Student: The target is a DUF1877 family protein from the Terrabacteria group.

Target sequence: MATLMDLVAGETRDIVLAVSVDDVAGLSDPGRFVAHLPLGAGLDPTWLDLFSEACRIVTGSMEPPDFLDARRELDGGADLGERTIERVDRVWVEAVARVSDREVDRVAGRWIDLLDDEFGELPREEKPWIRELAGDLVTFARSARSAPDVLFAWSI

Starting binder sequence: EPHFGNMEEWVEYTRAEVAEAKRAYLAAEGDGASDERLAALRRRIKDIPIDNPNRYMRNRRADRAARR

Co-folded model of the target and the binder:
């Protein structure tokens, strides 16, 4: 019983097709998509709001907005099976991409603090993984700048 | 509008709601419902797994704001 989440950057139609046929391995193909970040099974989406907040605190910016406010309904109706798909607002992508290499560690540390406050003290063994994921989110956003679109796909 | 306090609550509620919406679609299809009615039911199936996690995230944000 786990949610599965992915961020994918590339051509809208190509992403929608890959998601609709459950081509998970294809999402990571750099010949097909500009970038792919699997967020894994069981991730609480509140984490992405807290990541956004960590970015704002460290950079002193009003951006990125909360991830909740940074998603938009995808136009048109494709049958996606058990997955849903949404467009990620470019404002969110650009703001995350602007997090400097110097700032990434501070964002990760602040993100862990916010997560501890929200959910109670996290297991110590998860903190290195969270630090790695913060870097991966920034790297994804930087790569995604060149892509025609950025989509968030998930299943319940 | 349900209040979801944790991830397990919204996931379980959403799975049940999607299953019910799918049953309603199949029943309407079997009864020869109009294309308009079937399209509306299909939209509901699509919207539930978007709306419920958004509600959960809104609930958590409101609760955080109240604590700060």

Tutor: Every structure and binding effect here is computed, and none is measured in a laboratory.

Student: What does the first round, p.Glu12Ile with p.Arg42His in the binder, do?

Tutor: It scores about level with the start, which stays. Position 12, in the first helix, makes no steady target contact either way. In the second helix, His42 only grazes the target's Asp79, where arginine had no lasting partner.

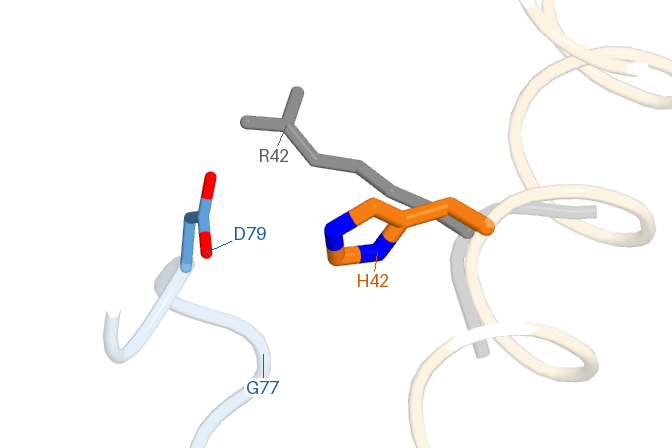
Binder mutation p.Arg42His near target Gly77 and Asp79, with the old side chain gray, the new one orange and target residues blue. Here and below, any dashes link polar atoms that lie close in one sampled model; the text goes by what most predictions agree on, which may be fewer bonds.

Student: What about p.Glu12Leu with p.Tyr56Phe?

Tutor: The pair is predicted to diminish binding sharply and is dropped. Tyr56, in the binder's second helix, rests against target Asp44 and Pro45 and hydrogen-bonds to Asp44. Phenylalanine lacks the hydroxyl for that bond, a plausible cause. However, the model cannot place this variant with confidence, and neither mutation is tested alone.

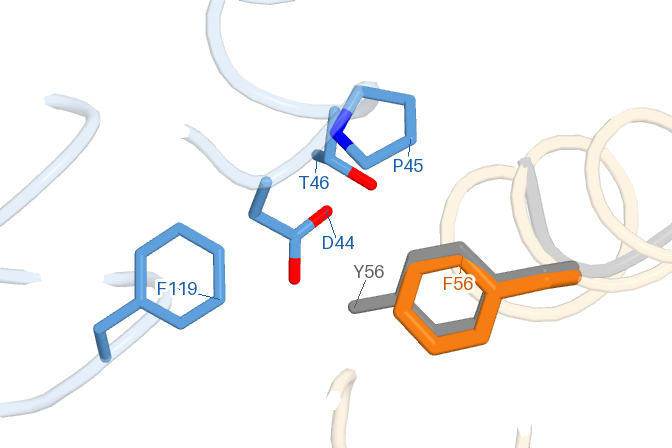
Binder mutation p.Tyr56Phe with target Asp44, Pro45, Thr46 and Phe119.

Student: And p.Asn54Asp with p.Met57Val, both in the second helix?

Tutor: That design is inferior by the score, so the start remains. Asp54 turns a hydrogen bond with target Arg71 into a salt bridge, but brings negative charge close to target Glu86. Val57 still touches target Pro45 and Leu68, though it is shorter than methionine and less suited to a helix. Either mutation could be responsible.

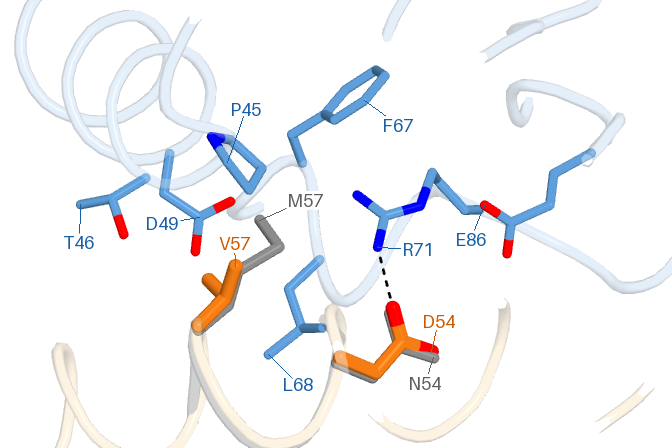
Binder mutations p.Asn54Asp and p.Met57Val with target Pro45, Leu68, Arg71 and Glu86.

Student: How does p.Pro49Lys fare?

Tutor: It is predicted to boost binding and becomes the best design so far. The proline, in the second helix, only brushes target Thr84, Trp154 and Ile156, whereas lysine reaches the backbone of target Gly81 with a hydrogen bond. Binder Tyr25 also gains contact with target Leu80. Removing a proline may steady the helix too.

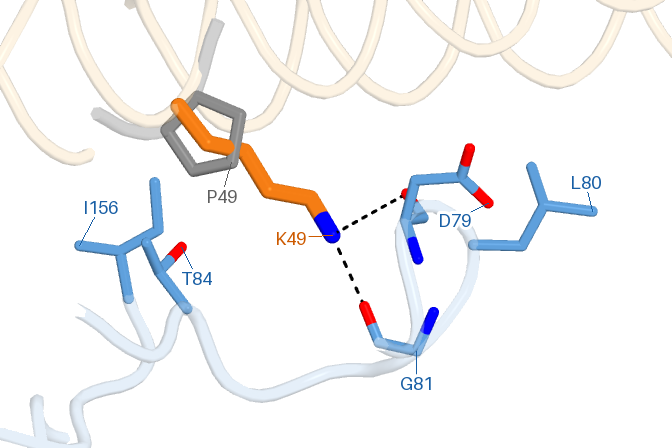
Binder mutation p.Pro49Lys with target Leu80, Gly81, Thr84 and Ile156.

Student: What happens on adding p.Met7Gln and p.Arg43Gln?

Tutor: The result scores far below the best design so far, and both are discarded. Met7, in the binder's first helix, nestles against target Thr3, Gly42, Leu43 and Asp44. Glutamine hydrogen-bonds to Asp44 and touches target Phe119, but gives up the other three. In the second helix, Gln43 replaces a salt bridge to target Glu73 with a hydrogen bond, and binder Lys22 and Lys46 lose salt bridges as well.

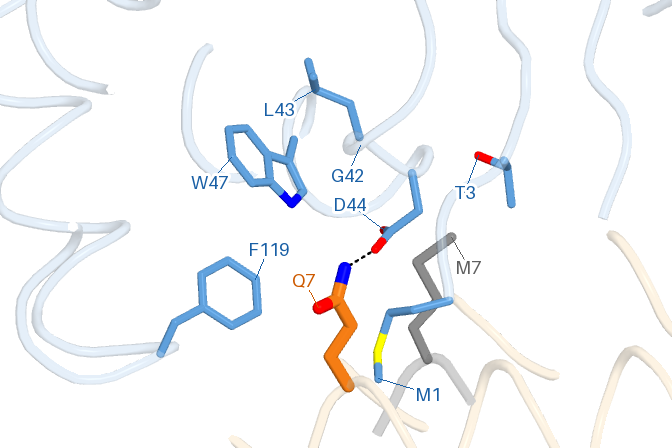
Binder mutation p.Met7Gln with target Thr3, Gly42, Leu43, Asp44 and Phe119.

Student: And p.Met7Gln by itself?

Tutor: It is much less likely to bind, by the model, and is rejected. Of methionine's partners on the target, only Asp44 remains. This mutation suffices for a large loss, probably because a polar amide is a poor substitute for a flexible hydrophobic side chain here.

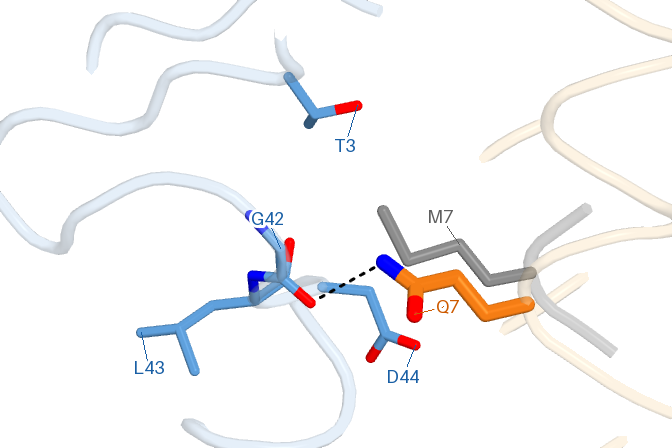
Binder mutation p.Met7Gln with target Thr3, Gly42, Leu43 and Asp44.

Student: And p.Arg43Gln by itself?

Tutor: Predicted binding is about unchanged, so it is not adopted. The salt bridge to target Glu73 fades to a glancing contact and appears dispensable. That points to position 7 as the cause of the pair's loss.

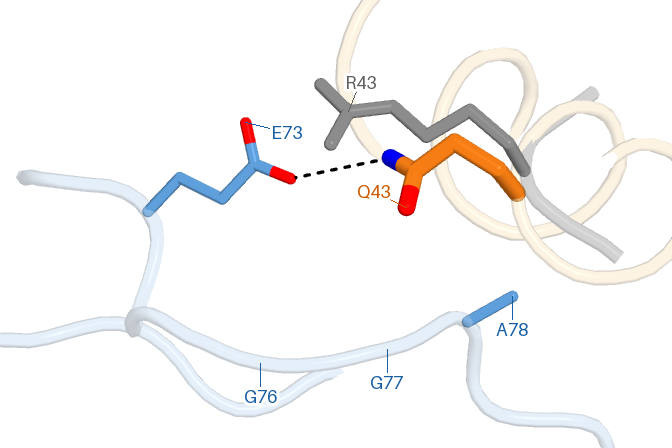
Binder mutation p.Arg43Gln with target Glu73, Gly76, Gly77 and Ala78.

Student: What does p.Met57Tyr do?

Tutor: It is far inferior by the score, and methionine stays. Tyrosine keeps target Pro45 and Leu68 and adds Asp44, while binder Met7 loses target Thr3, Gly42 and Leu43. The bulky ring may shift how the binder sits, so an added contact need not be a gain.

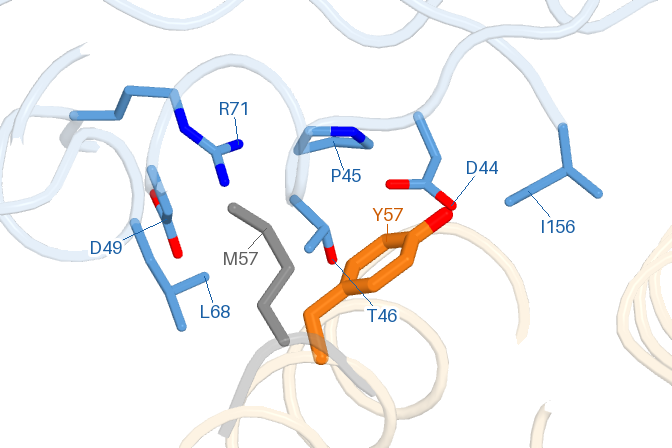
Binder mutation p.Met57Tyr with target Asp44, Pro45 and Leu68.

Student: How about p.Leu26Glu?

Tutor: It scores about the same as the best design so far and is set aside. This first-helix position has no steady target contact with either side chain.

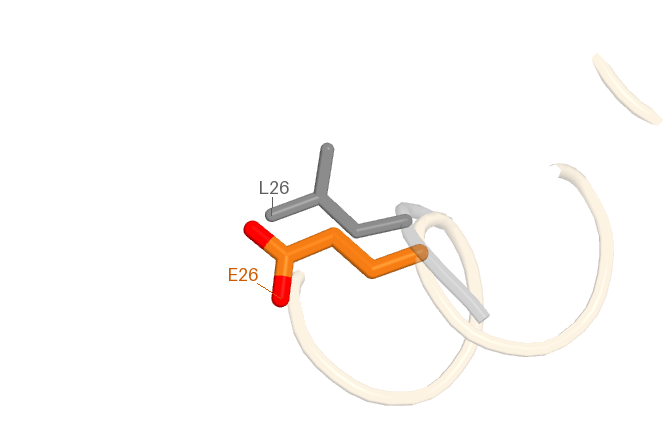
Binder mutation p.Leu26Glu, with no target residue close enough to draw.

Student: What comes of p.Met7Gln with p.Asp51Asn?

Tutor: Together they are predicted to diminish binding greatly, and neither is kept. Position 51, in the second helix, has no stable partner on the target before or after. Gln7 again hydrogen-bonds to target Asp44 and touches Phe119 in place of methionine's broader packing, and it already causes a large loss alone.

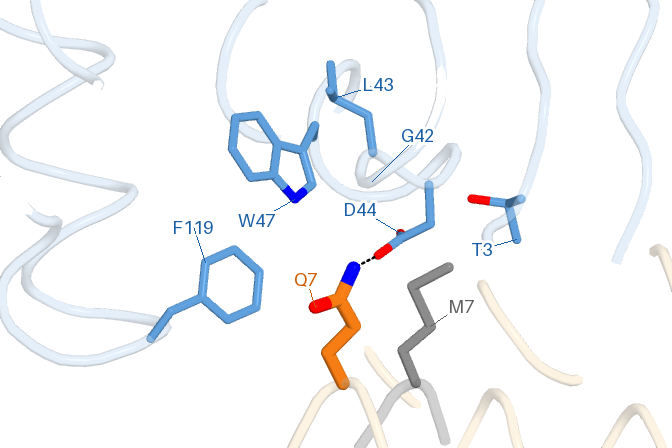
Binder mutation p.Met7Gln with target Thr3, Leu43, Asp44 and Phe119.

Student: And p.Arg42Ile?

Tutor: By the model, it is about as likely to bind, so arginine stays. Arg42 now lies against target Leu80, and isoleucine touches Ala78 and Asp79 instead, apparently an even trade along that loop.

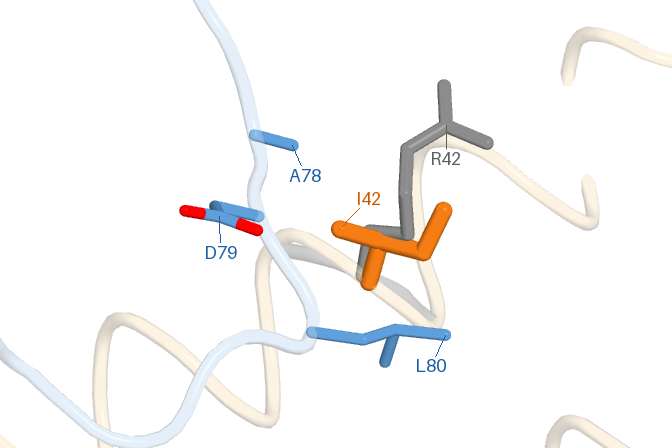
Binder mutation p.Arg42Ile with target Ala78, Asp79 and Leu80.

Student: What about p.Met7Lys?

Tutor: It scores far below the best design so far and is dropped. Lysine retains only target Asp44, forming no salt bridge with it, and binder Trp10 loses target Pro45. Glutamine and lysine are both long and flexible, so methionine's hydrophobic character seems to be what matters.

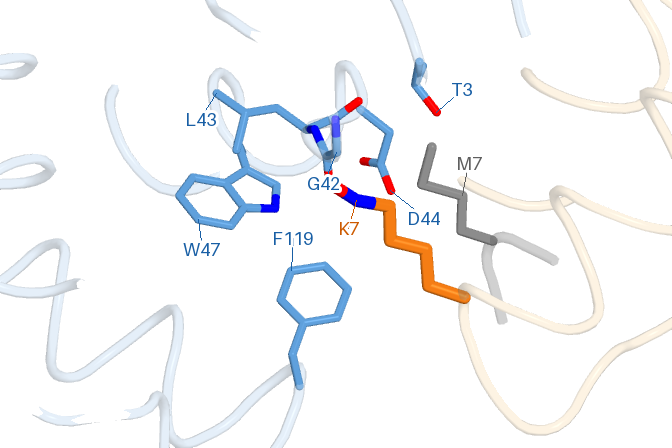
Binder mutation p.Met7Lys with target Thr3, Gly42, Leu43 and Asp44.

Student: What do p.Leu26Glu and p.Pro53Leu do together?

Tutor: They are predicted to boost binding greatly, and both join Lys49 in the best design so far. Glu26 still has no steady contact and is neutral alone, so the gain most likely comes from Leu53, in the second helix. Proline there touches only target Trp154, while leucine also reaches Pro45 and Arg71. It probably fills that space better, and it restores a backbone NH for helical hydrogen bonding. Binder Lys49, Ile50 and Met57 also gain target Trp154, Glu86 and Phe67, respectively, although binder Lys46 loses its salt bridge to target Glu73.

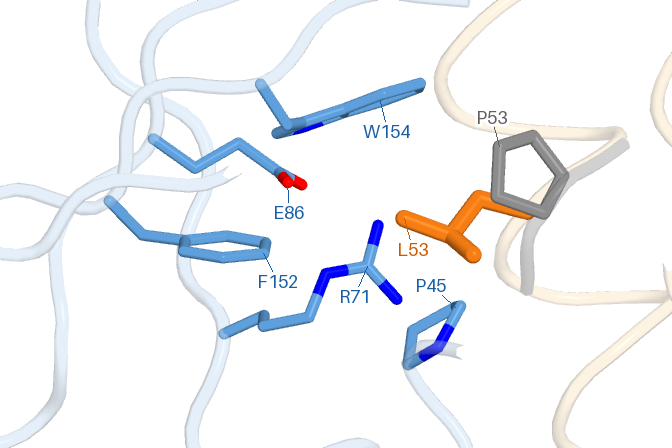
Binder mutation p.Pro53Leu with target Pro45, Arg71, Glu86, Phe152 and Trp154.

Student: How do p.Asp47Glu and p.Arg67His fare?

Tutor: The score hardly moves, and neither is carried forward. Both lie in the second helix. Glu47 avoids aspartate's close approach to the like charge of target Glu73, while His67 gives up a salt bridge to target Glu118. The effects may cancel, or both may be small.

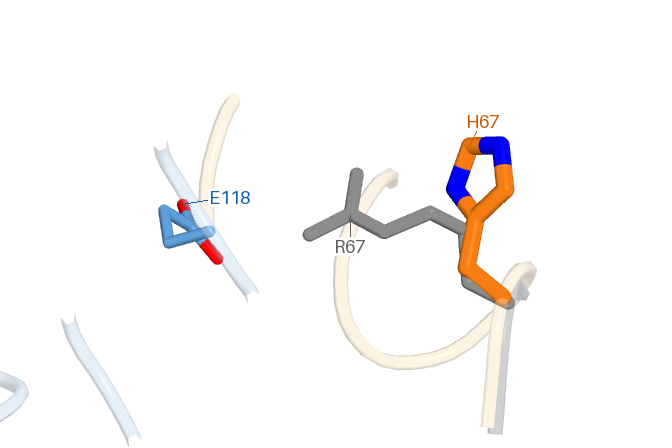
Binder mutation p.Arg67His with target Glu118.

Student: And p.Tyr25Trp?

Tutor: Predicted binding holds about steady, and tyrosine stays. The larger ring loses this first-helix position's contact with target Leu80, suggesting that the contact contributes little.

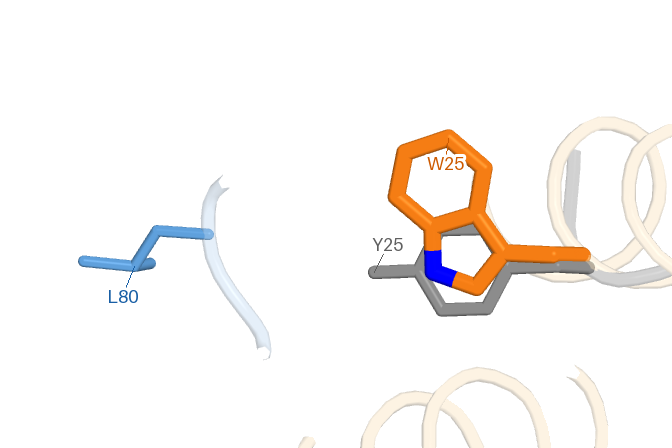
Binder mutation p.Tyr25Trp with target Leu80.

Student: What about p.Arg15Trp with p.Arg43Val?

Tutor: They tie roughly with the best design so far, which stands. In the first helix, Trp15 preserves arginine's packing and backbone hydrogen bond with target Ile156. Val43 loses the bridge to target Glu73 and only skims Ala78. Binder Met7 also loses target Thr3, Gly42 and Leu43 without evident cost, so those contacts alone cannot explain the earlier losses.

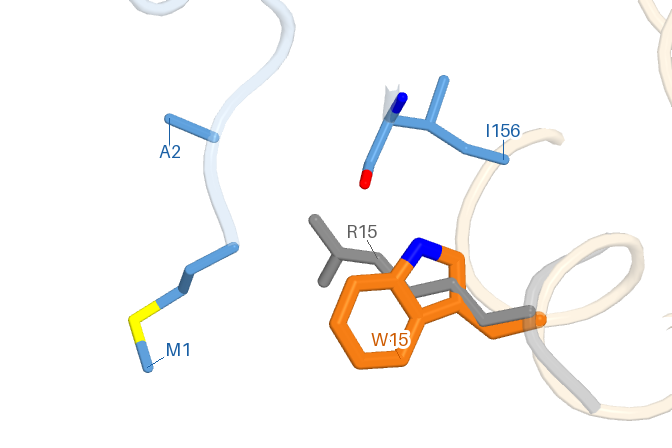
Binder mutation p.Arg15Trp with target Met1, Ala2 and Ile156.

Student: And p.Arg61Lys?

Tutor: It is neither superior nor inferior by the score, and is not kept. From the second helix, lysine makes the same salt bridges to target Asp66 and Asp69, so either positive side chain seems to serve. Binder Lys49 loses its bond to target Gly81, hinting that its benefit does not rest on that bond alone.

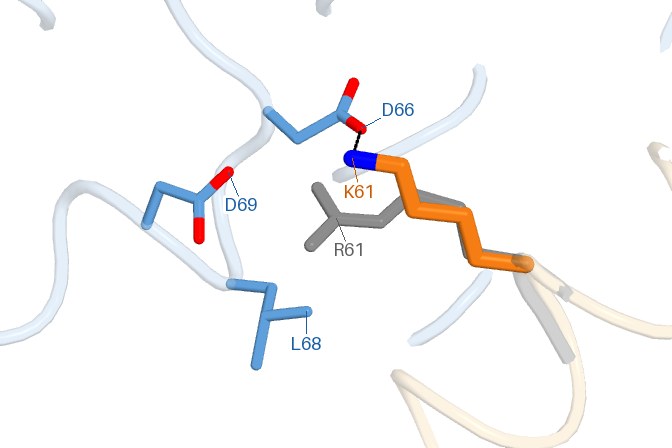
Binder mutation p.Arg61Lys with target Asp66, Leu68 and Asp69.

Student: What do p.Arg15Lys and p.Asn54Asp give?

Tutor: The pair leaves predicted binding much as it is and is not adopted. Lys15 still lies against target Ile156 but loses the hydrogen bond. Asp54 again forms a salt bridge with target Arg71, now without a close approach to Glu86. That casts suspicion on Val57 in the earlier pairing, though the surrounding binder has changed since.

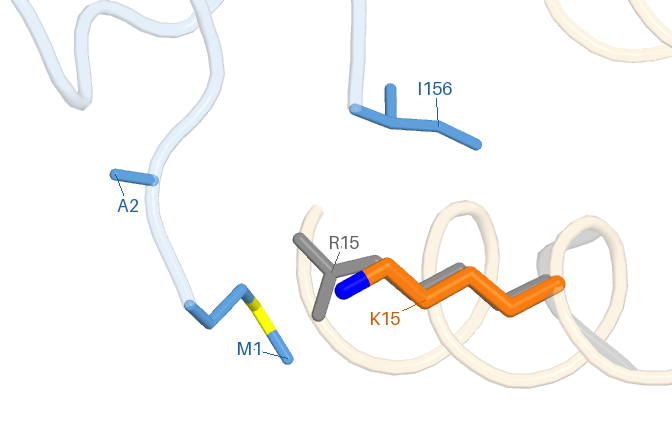
Binder mutation p.Arg15Lys with target Met1, Ala2 and Ile156.

Student: Which design is best overall?

Tutor: The one carrying p.Leu26Glu, p.Pro49Lys and p.Pro53Leu. It scores far above the start, and the model is confident of its interface.

Final binder sequence: EPHFGNMEEWVEYTRAEVAEAKRAYEAAEGDGASDERLAALRRRIKDIKIDNLNRYMRNRRADRAARR

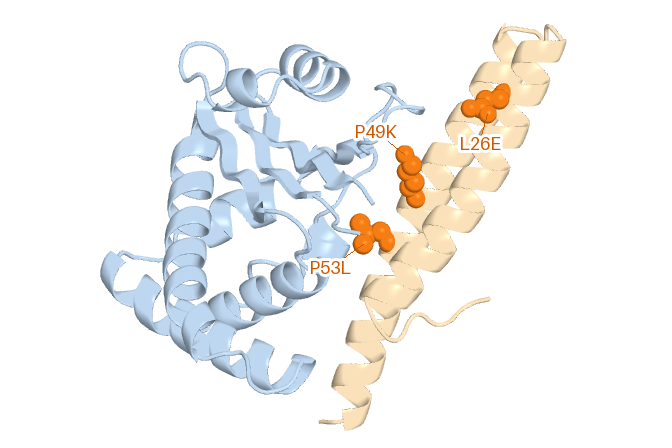
The final complex, with the target pale blue, the binder pale orange and side chains that differ from the start as orange spheres.

Student: So what does this target want from a binder?

Tutor: The predictions favor hydrophobic packing around target Pro45 and its neighbors. On the binder, that means methionine at 7 against target Thr3 and Gly42 to Asp44, leucine at 53 against target Pro45, Arg71 and Trp154, and methionine at 57 against target Pro45, Phe67 and Leu68. Binder Tyr56 is worth keeping for its bond to target Asp44, though that evidence is less direct. Lysine is favored at 49, near target Gly81 and Trp154.

Positive binder residues at 60, 61, 64 and 68 complement target Asp66, Asp69, Glu118 and Glu53, but whether those charges are needed is untested. Binder positions 15, 25, 26, 42 and 43 tolerate the substitutions tried, without gaining from them. The predictions argue against polar or charged side chains at 7, a bulky ring at 57, and proline at 49 or 53.